A tryptophan dominates the patch of bacterial acylphosphatase that this nanobody is modelled to cover. It is large, flat and greasy, and it lies in a strand bordered by valines and by charged and polar residues. The question throughout is which binder side chains suit such a surface. All structures and binding effects below are computed predictions, not laboratory results.

Target, acylphosphatase: MDAQSTAEVRAHAFVHGRVQGVGFRNFVLQTARRLGLKGWARNRINGTVEVVAQGPKPAVEALLKALERGPALAYVTQVEVSWETPQPNEQTPFSLRATR

Starting nanobody: QVQLVESGGGSVQAGGSLRLSCAASGSTSSINTVGWFRQAPGKEREGVAALLKEYDYTYYANSVKGRFTVSLDNAKNTVYLQMNSLKPEDTALYYCAASSDRDKITLREGFYDYWGQGTQVTVSA

Structure prediction before any mutation:
């Protein structure tokens, strides 16, 4: 069967609030790289910040908790999280993607 | 189907604590996310806390972080909301709600399919 990392988890999060134009994506990038996580972040046209993070569960959860606070200028009203099957081709280092 | 019954509400002075219980019955093996909501008089119902069983993941509204803790007793099919350092602003009718979605946690009430009748919490100054 697959060689997929059974020790990894994947979270797909949408961050709501005043979260664009406040350095949120850079905050996510720096935090995720410090935690050694795979994945990416981007702004969404609907005003949210979309974050995909994959790696060891404690590291993914640490990133998710950091999203609840965000950078100093942000005001986060909610972080919605969906857990997904880990993707074997998800890459390091964590990156930013274009707004969609 | 699933039935949810809240208990543990009551009156307490500011700074006090209460523990609410949400007992689930019926087809409870299909429930994966449980949320707590509250509605104060004249206000919209708002999400307070949630727990996703599959990933043992919890989420809290900003207004209650550090004061409220949600937990699960699998043996009793009961979810608890421990409320500490209560403030008059926490006065509300508290509801528990559940969803069968295995993988998502949110405080948006439209996500939840099953609802209890509520238990009143009153915090006096």
């Amino acid at each position: 069967m697959d060689a997929q990392s059974t020790a990894e988890v994947r979270a797909h999060a949408f961050v709501h609030g005043r979260v664009q134009g406040v350095g949120f994506r850079n905050f996510v990038l720096q935090t995720a790289r410090r935690l050694g996580l795979k994945g990416w972040a981007r702004n969404r046209i609907n005003g949210t910040v979309e974050v995909v993070a994959q790696g060891p569960k404690p590291a993914v959860e640490a990133l998710l908790k950091a999203l609840e606070r965000g950078p100093a200028l942000a005001y986060v009203t909610q972080v919605e999280v969906s857990w997904e099957t880990p993707q074997p081709n998800e890459q390091t280092p964590f990156s930013l993607r274009a707004t969609r | 189907q699933v039935q949810l019954v809240e208990s543990g509400g009551g009156s307490v002075q500011a700074g006090g604590s209460l523990r609410l219980s949400c007992a689930a019955s019926g087809s409870t093996s299909s429930i994966n996310t449980v949320g707590w909501f509250r509605q104060a008089p004249g206000k919209e119902r708002e999400g307070v806390a949630a727990l996703l069983k599959e990933y043992d993941y919890t989420y809290y509204a900003n207004s209650v972080k550090g004061r409220f803790t949600v937990s699960l007793d699998n043996a009793k099919n009961t979810v608890y909301l421990q409320m500490n350092s209560l403030k008059p602003e926490d006065t509300a009718l508290y509801y528990c709600a559940a969803s069968s979605d295995r993988d998502k946690i949110t405080l948006r009430e439209g996500f939840y399919d099953y609802w209890g009748q509520g238990t009143q919490v009153t915090v006096s100054a």

The tryptophan is Trp83 of the target. In the starting model, the binder's CDR2 residues Leu52, Tyr55 and Tyr57 pack against it, as does Asp103 of CDR3. CDR3 also runs along target residues Gln78 to Trp83, pairing backbone to backbone at Val81 and Trp83. Each mutant below is built on the best design so far, called the template.

## Tyr57His

Can histidine replace the binder's Tyr57, in CDR2? The swap is predicted to be strongly damaging, so the template stays as it is. Tyr57 packs on the target's Glu61, Leu64, Val81 and Trp83; with His57 the model finds no dependable placement. Histidine's smaller ring probably covers less of this broad surface.

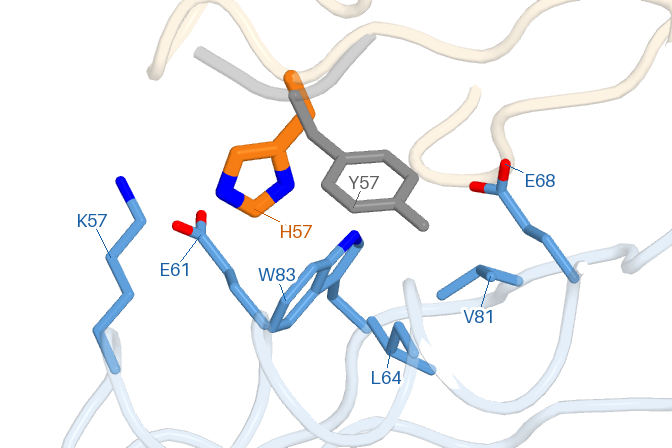
The binder's old Tyr57 in gray and new His57 in orange, drawn on the template's pose, with target residues Lys57, Glu61, Leu64, Glu68, Val81 and Trp83 in blue. Only one of the repeated predictions is pictured each time, with dashes for its possible hydrogen bonds; only those that persist from model to model count as bonds in the text.

## Arg108Phe

What if Arg108, in CDR3, becomes phenylalanine? The modelled interface deteriorates badly, and the swap is not kept. Arg108 packs on the target's Glu80 and forms a salt bridge with it. Phe108 leaves the model without a trustworthy pose. The likely cost is the lost positive charge opposite a glutamate.

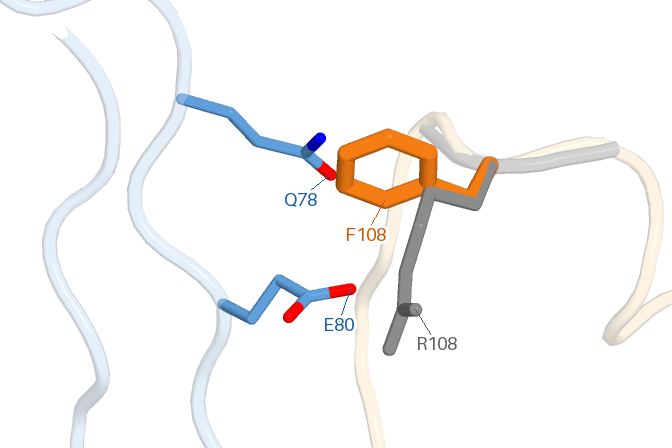
Arg108Phe in the binder, drawn on the template's pose, beside target residues Gln78 and Glu80.

## Leu52Val with Asp103Tyr

How does the design take two swaps at once, Leu52Val in CDR2 and Asp103Tyr in CDR3? The predicted effect is strongly negative, and neither is carried forward. Both original residues pack on the target's Trp83, and Asp103 also pairs with it through the backbone. The mutant's pose is too uncertain to show what replaces those contacts. Valine is smaller than leucine, but this pair alone cannot say which swap does the harm.

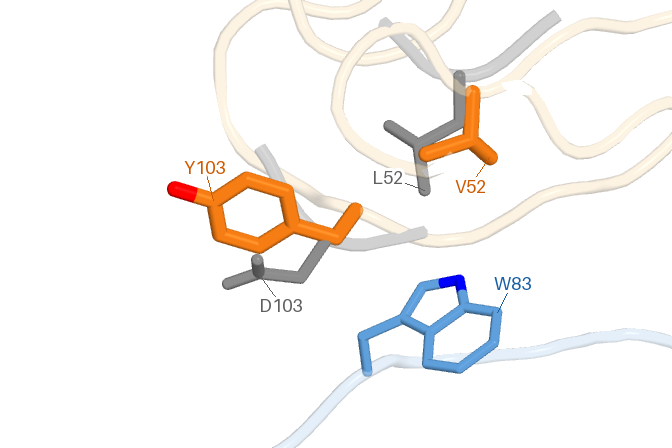
Leu52Val and Asp103Tyr in the binder, with the target's Trp83.

## Tyr57Gln with Ile105Phe

Can Tyr57 become glutamine while Ile105, in CDR3, becomes phenylalanine? This mutant is predicted to be heavily damaging, and the template is unchanged. Tyr57 covers the target's Glu61, Leu64, Val81 and Trp83, while Ile105 packs on Val81 and pairs with its backbone. No reliable arrangement emerges for the double mutant. Glutamine gives up an aromatic ring, which may contribute, but the two effects cannot be separated here.

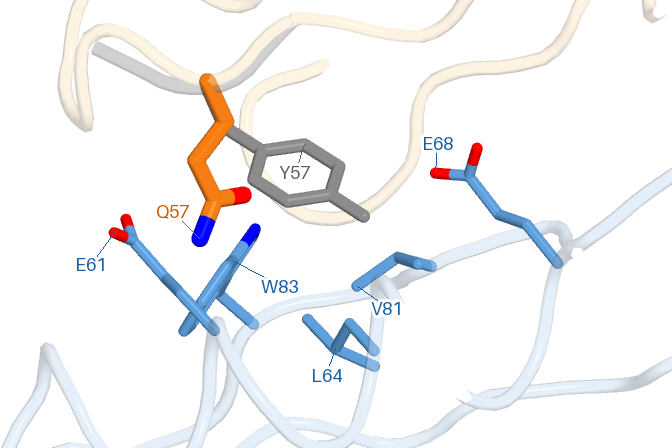
The Tyr57Gln swap in the binder, drawn on the template's pose, with target residues Glu61, Leu64, Glu68, Val81 and Trp83.

## Asp103Glu

Does it matter if Asp103 is lengthened to glutamate, keeping its charge? It does: the modelled interface improves, and Glu103 enters the template. The backbone pairing with the target's Trp83 survives, yet the packing that Asp103 makes on that residue is no longer seen. The listed contacts therefore do not explain the gain.

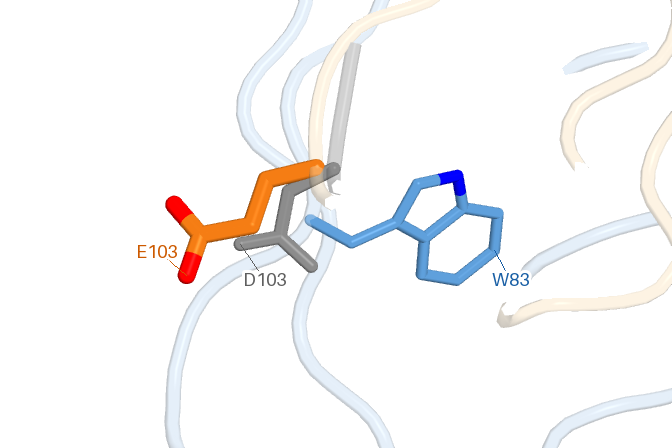
Asp103Glu in the binder, next to the target's Trp83.

## Glu103Tyr

And if the new Glu103 becomes tyrosine? The swap is predicted to be advantageous, so Tyr103 joins the template. Its recorded contact is the same backbone pairing with the target's Trp83. An aromatic, uncharged side chain plausibly suits a tryptophan neighbor better, though no new contact proves it. There is a second lesson: Tyr103 does well without Val52, so the earlier double mutant's failure points to Leu52Val, at least when combined with Tyr103.

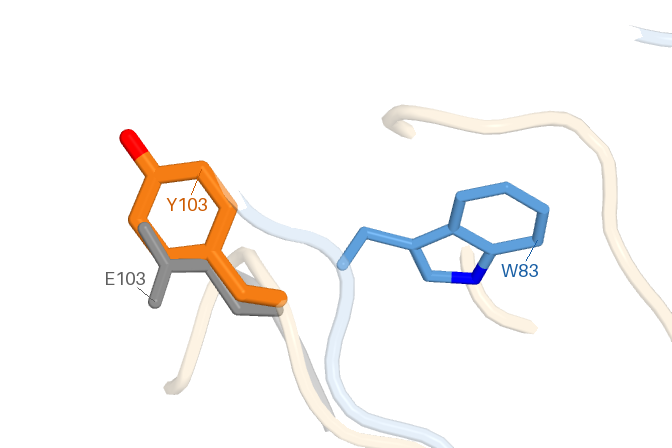
Glu103Tyr in the binder, with the target's Trp83.

## Tyr55Met

Can the flexible, greasy side chain of methionine stand in for Tyr55, in CDR2? The swap is predicted to be tolerated, with little change either way, and the template keeps tyrosine. Met55 still packs on the target's Trp83 and adds packing on Val9, while the backbone hydrogen bond to the target's Lys57 remains. Both side chains offer nonpolar surface, which may be why they are nearly interchangeable here.

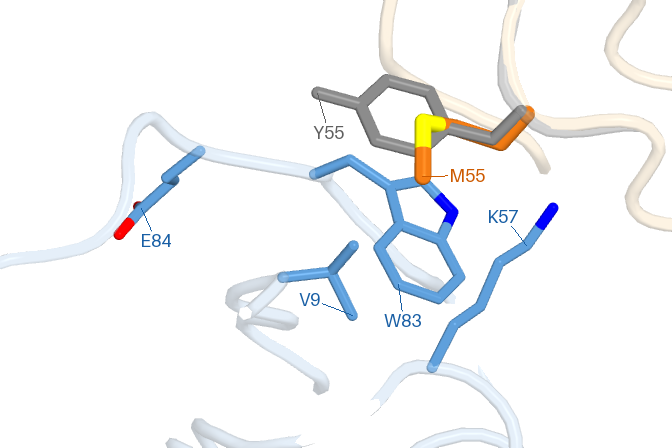
Tyr55Met in the binder, with target residues Val9, Lys57, Trp83 and Glu84.

## Ile105Tyr

Is there room for tyrosine at position 105, in CDR3? The predicted effect is sharply negative, and isoleucine stays. Ile105 packs on the target's Val81 and pairs with it backbone to backbone. With Tyr105, the model cannot commit to a binding arrangement. The added bulk is a reasonable suspect.

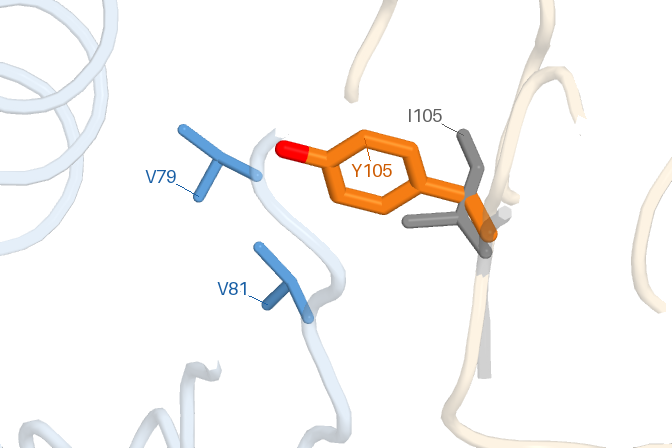
Ile105Tyr in the binder, with target residues Val79 and Val81.

## Arg108Phe, on the current template

Does Arg108Phe fare the same now that Tyr103 is in place? This time the modelled interface improves, and Phe108 is carried forward. Arg108 packs on the target's Glu80 and forms a salt bridge with it; Phe108 packs on His16, Gln78 and Glu80. Meanwhile the binder's Lys104 forms a salt bridge with Glu80, and Leu107 packs on Gln78. Lys104 may make up for the lost arginine charge. The same swap failed with Asp103, so its value appears to depend on the surrounding loop.

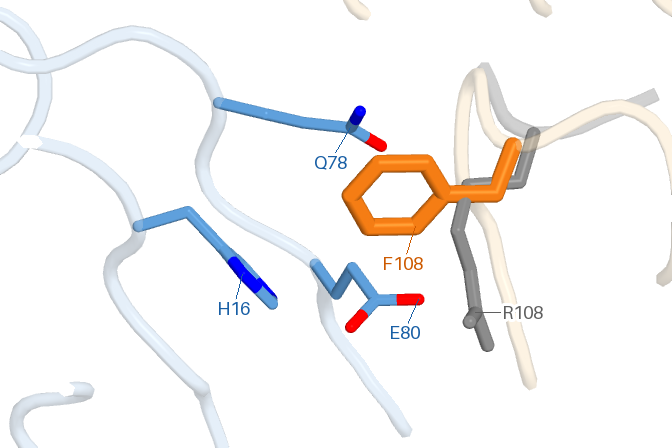
Arg108Phe in the binder, with target residues His16, Gln78 and Glu80.

## Ile105Leu

What does leucine do at position 105, where size changes little? It is predicted to be tolerated, at about the template's level, so isoleucine remains. Leu105 keeps the backbone pairing with the target's Val81, although the side-chain packing seen with Ile105 is absent. Leucine's similar size and greasiness probably explain why so little changes.

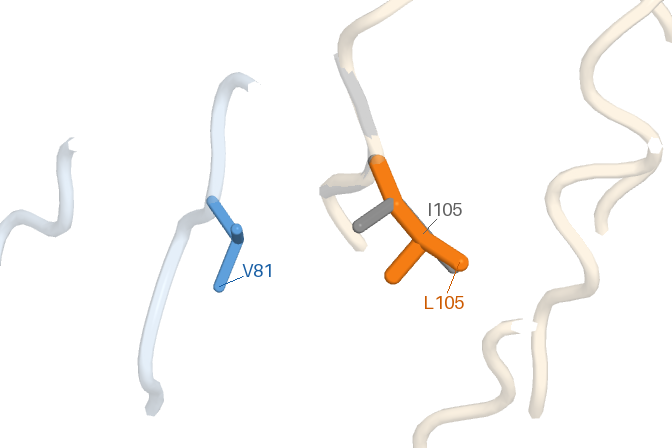
Ile105Leu in the binder, with the target's Val81.

## Ile105Trp

Can the largest side chain, tryptophan, fit at position 105? The swap is predicted to be severely damaging, and the template does not change. Ile105's packing and backbone pairing at the target's Val81 give way to a model with no settled pose. As with tyrosine, excess size is the simplest inference.

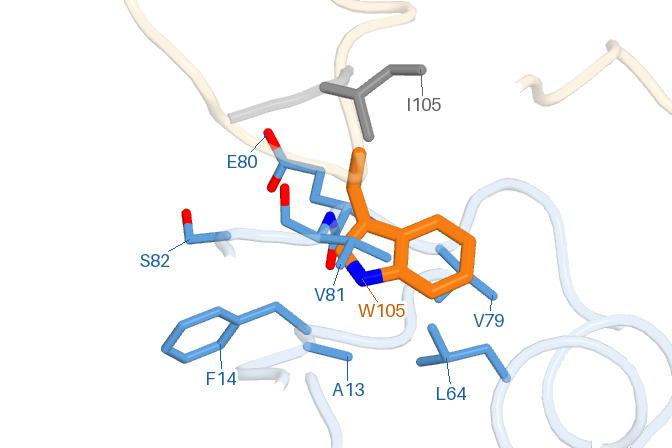
Ile105Trp in the binder, drawn on the template's pose, with target residues Ala13, Phe14, Leu64, Val79, Glu80, Val81 and Ser82.

## Glu54Tyr with Tyr57His

How does histidine at position 57 behave when Glu54, also in CDR2, becomes tyrosine? The pair is predicted to be advantageous, and both swaps enter the template. Glu54 has no steady contact with the target, whereas Tyr54 packs on Trp83. Tyr57 touches Glu61, Leu64, Val81 and Trp83; His57 keeps the last two and adds a hydrogen bond to Trp83. Nearby, the binder's Tyr55 gains packing on the target's Val9 and Lys57 but loses its backbone hydrogen bond to Lys57, and Tyr103 now packs on Trp83. The extra aromatic surface around Trp83 may help. His57 alone failed in the starting design, but the template has changed since, so credit cannot be divided between the two swaps.

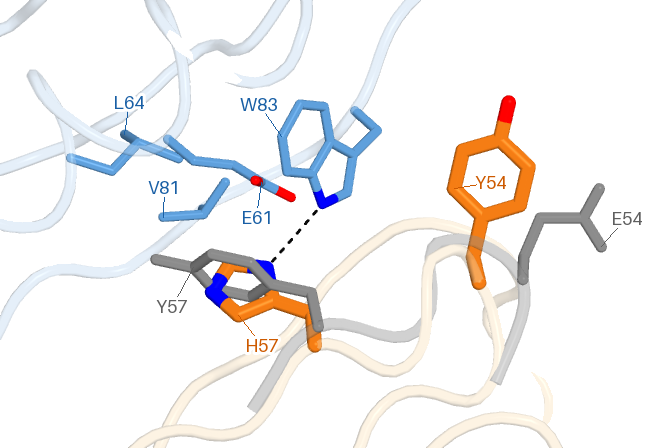
Glu54Tyr and Tyr57His in the binder, with target residues Glu61, Leu64, Val81 and Trp83.

## Tyr55Glu

Could glutamate at position 55 exploit the positive charge of the target's Lys57? The modelled interface deteriorates sharply, and Tyr55 stays. The tyrosine packs on the target's Val9, Lys57 and Trp83, and the glutamate mutant yields no convincing pose. A charged side chain is probably a poor match for Val9 and Trp83, even with a lysine nearby.

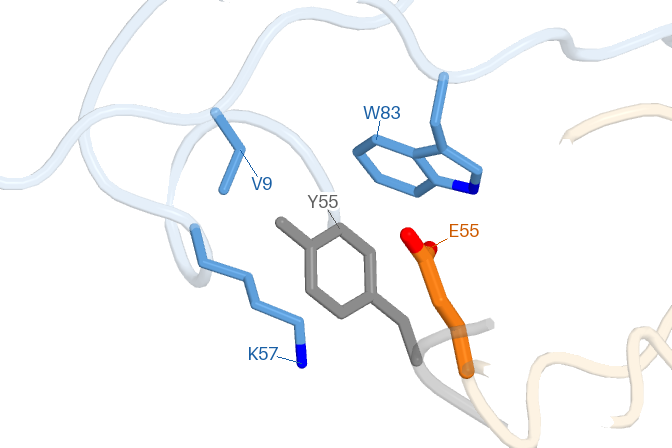
Tyr55Glu in the binder, drawn on the template's pose, with target residues Val9, Lys57 and Trp83.

## Ile105Phe

Is phenylalanine acceptable at position 105 when tested by itself? It is predicted to be strongly damaging, so the template holds. Ile105 packs on the target's Val81 and pairs with its backbone, and the model finds no clear alternative for Phe105. Phenylalanine is as greasy as isoleucine but larger, which again suggests a limit on size.

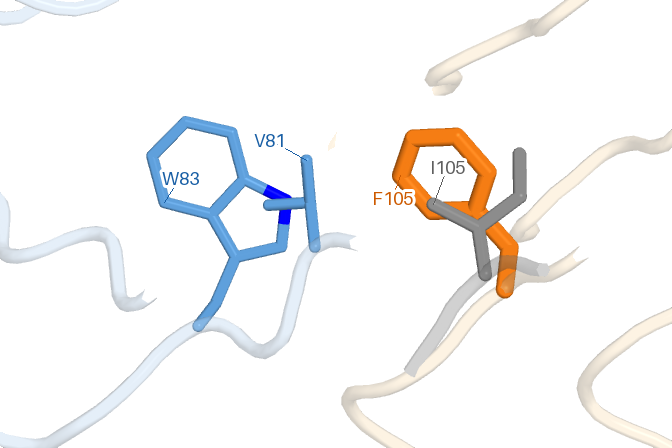
Ile105Phe in the binder, drawn on the template's pose, with target residues Val81 and Trp83.

## Tyr55Asp with Tyr59Lys

What if two CDR2 tyrosines become charged together, as Tyr55Asp and Tyr59Lys? The predicted effect is strongly negative, and neither swap is kept. Tyr55 packs on the target's Val9, Lys57 and Trp83. Tyr59 packs on Glu68, Gln78 and Val79, and its side chain hydrogen-bonds to the backbone of Val79. The double mutant has no dependable pose. Losing two aromatic rings is a plausible cause, but the share of each swap is unknown.

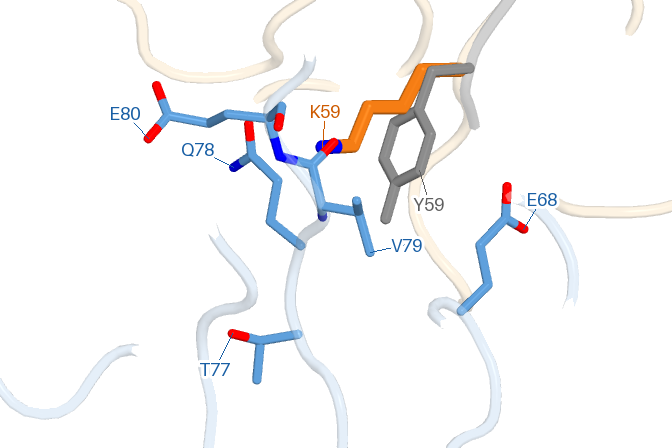
The Tyr59Lys swap in the binder, drawn on the template's pose, with target residues Glu68, Thr77, Gln78, Val79 and Glu80.

## Tyr59Gln

Can glutamine, polar but not aromatic, replace Tyr59? The swap is predicted to be highly damaging, and tyrosine remains. Gln59 keeps the hydrogen bond to the backbone of the target's Val79 but loses the packing on Glu68, Gln78 and Val79. The ring's contact surface therefore seems to matter, and the hydrogen bond does not make up for it.

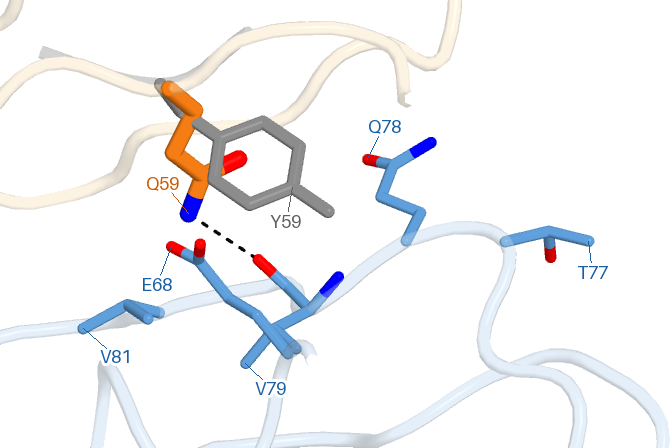
Tyr59Gln in the binder, with target residues Glu68, Thr77, Gln78, Val79 and Val81.

## Leu52Gln

Does Leu52 matter, now that other residues crowd the target's Trp83? Apparently so: the modelled interface deteriorates greatly with glutamine, and leucine stays. Leu52 makes only marginal contact with Trp83, and Gln52 has no steady contact at all. The larger change is next door. The binder's Tyr54 loses its packing on Trp83, and Tyr55 loses Val9 and Lys57, regaining only a backbone hydrogen bond to Lys57. A polar side chain may disturb the greasy cluster that supports these tyrosines.

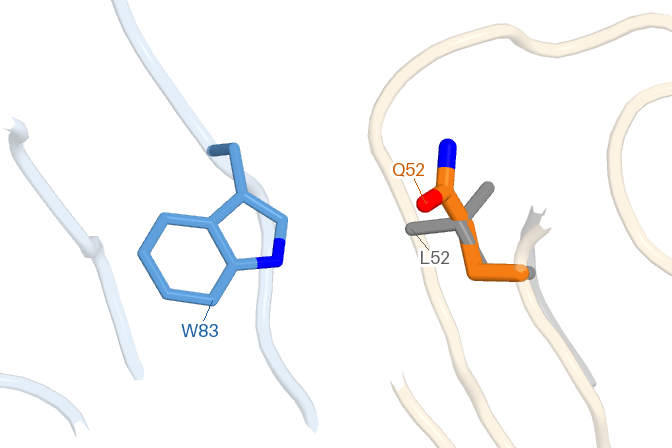
Leu52Gln in the binder, with the target's Trp83.

## Tyr55Arg

Would a long, positively charged arginine work at position 55? It is predicted to be severely damaging, and the template keeps Tyr55. The tyrosine's packing on the target's Val9, Lys57 and Trp83 is replaced by an unresolved pose. Arginine brings a positive charge close to Lys57, a likely source of repulsion.

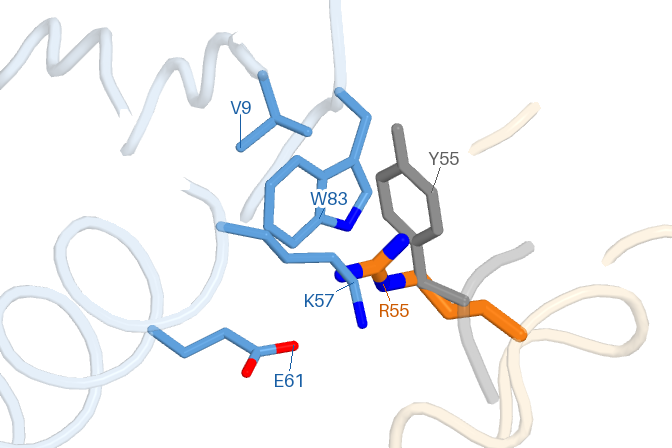
Tyr55Arg in the binder, drawn on the template's pose, with target residues Val9, Lys57, Glu61 and Trp83.

## The design that stands at the end

The best design carries Glu54Tyr, Tyr57His, Asp103Tyr and Arg108Phe. It is predicted to be far better than the starting nanobody, with a confidently modelled interface.

Final nanobody: QVQLVESGGGSVQAGGSLRLSCAASGSTSSINTVGWFRQAPGKEREGVAALLKYYDHTYYANSVKGRFTVSLDNAKNTVYLQMNSLKPEDTALYYCAASSDRYKITLFEGFYDYWGQGTQVTVSA

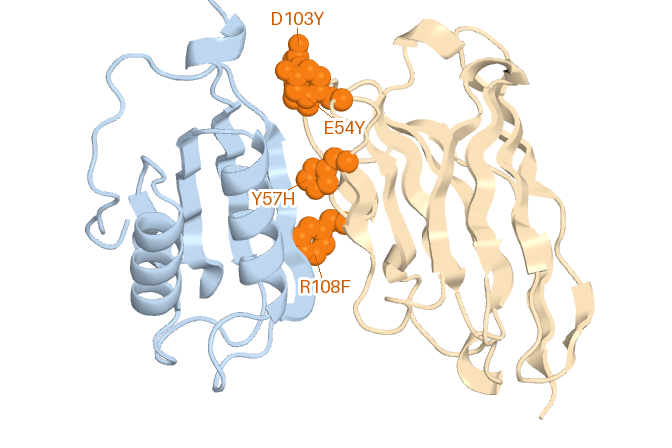
The whole final complex, with the target in pale blue, the binder in pale orange, and the side chains that differ from the start as orange spheres.

## What this target wants from a binder

The predictions favor surrounding the target's Trp83 with aromatic and greasy side chains. Tyrosine serves well at position 103, and at 54 it succeeds alongside His57. Position 55 favors tyrosine, with methionine an equal in an earlier template; glutamate and arginine both fail there. Leucine is the safe choice at 52, since glutamine fails and valine fails alongside Tyr103. Position 57 depends on context: histidine fails in the starting design but works later, together with Tyr54.

Along the strand, position 105 favors isoleucine or leucine against the target's Val81, while phenylalanine, tyrosine and tryptophan are all predicted to be damaging. Position 59 favors tyrosine, whose packing matters beyond its hydrogen bond to Val79. Phenylalanine at 108 pays off only once Tyr103 is present, with Lys104 pairing with the target's Glu80.

Some contacts are never tested by a swap: Asn62 with the backbone of Val76, Lys65 with Glu68, and Thr106 and Leu107 around Gln78 and Glu80. Keeping them is the cautious choice. Above all, the predictions advise against charge at position 55 and against bulky rings at position 105.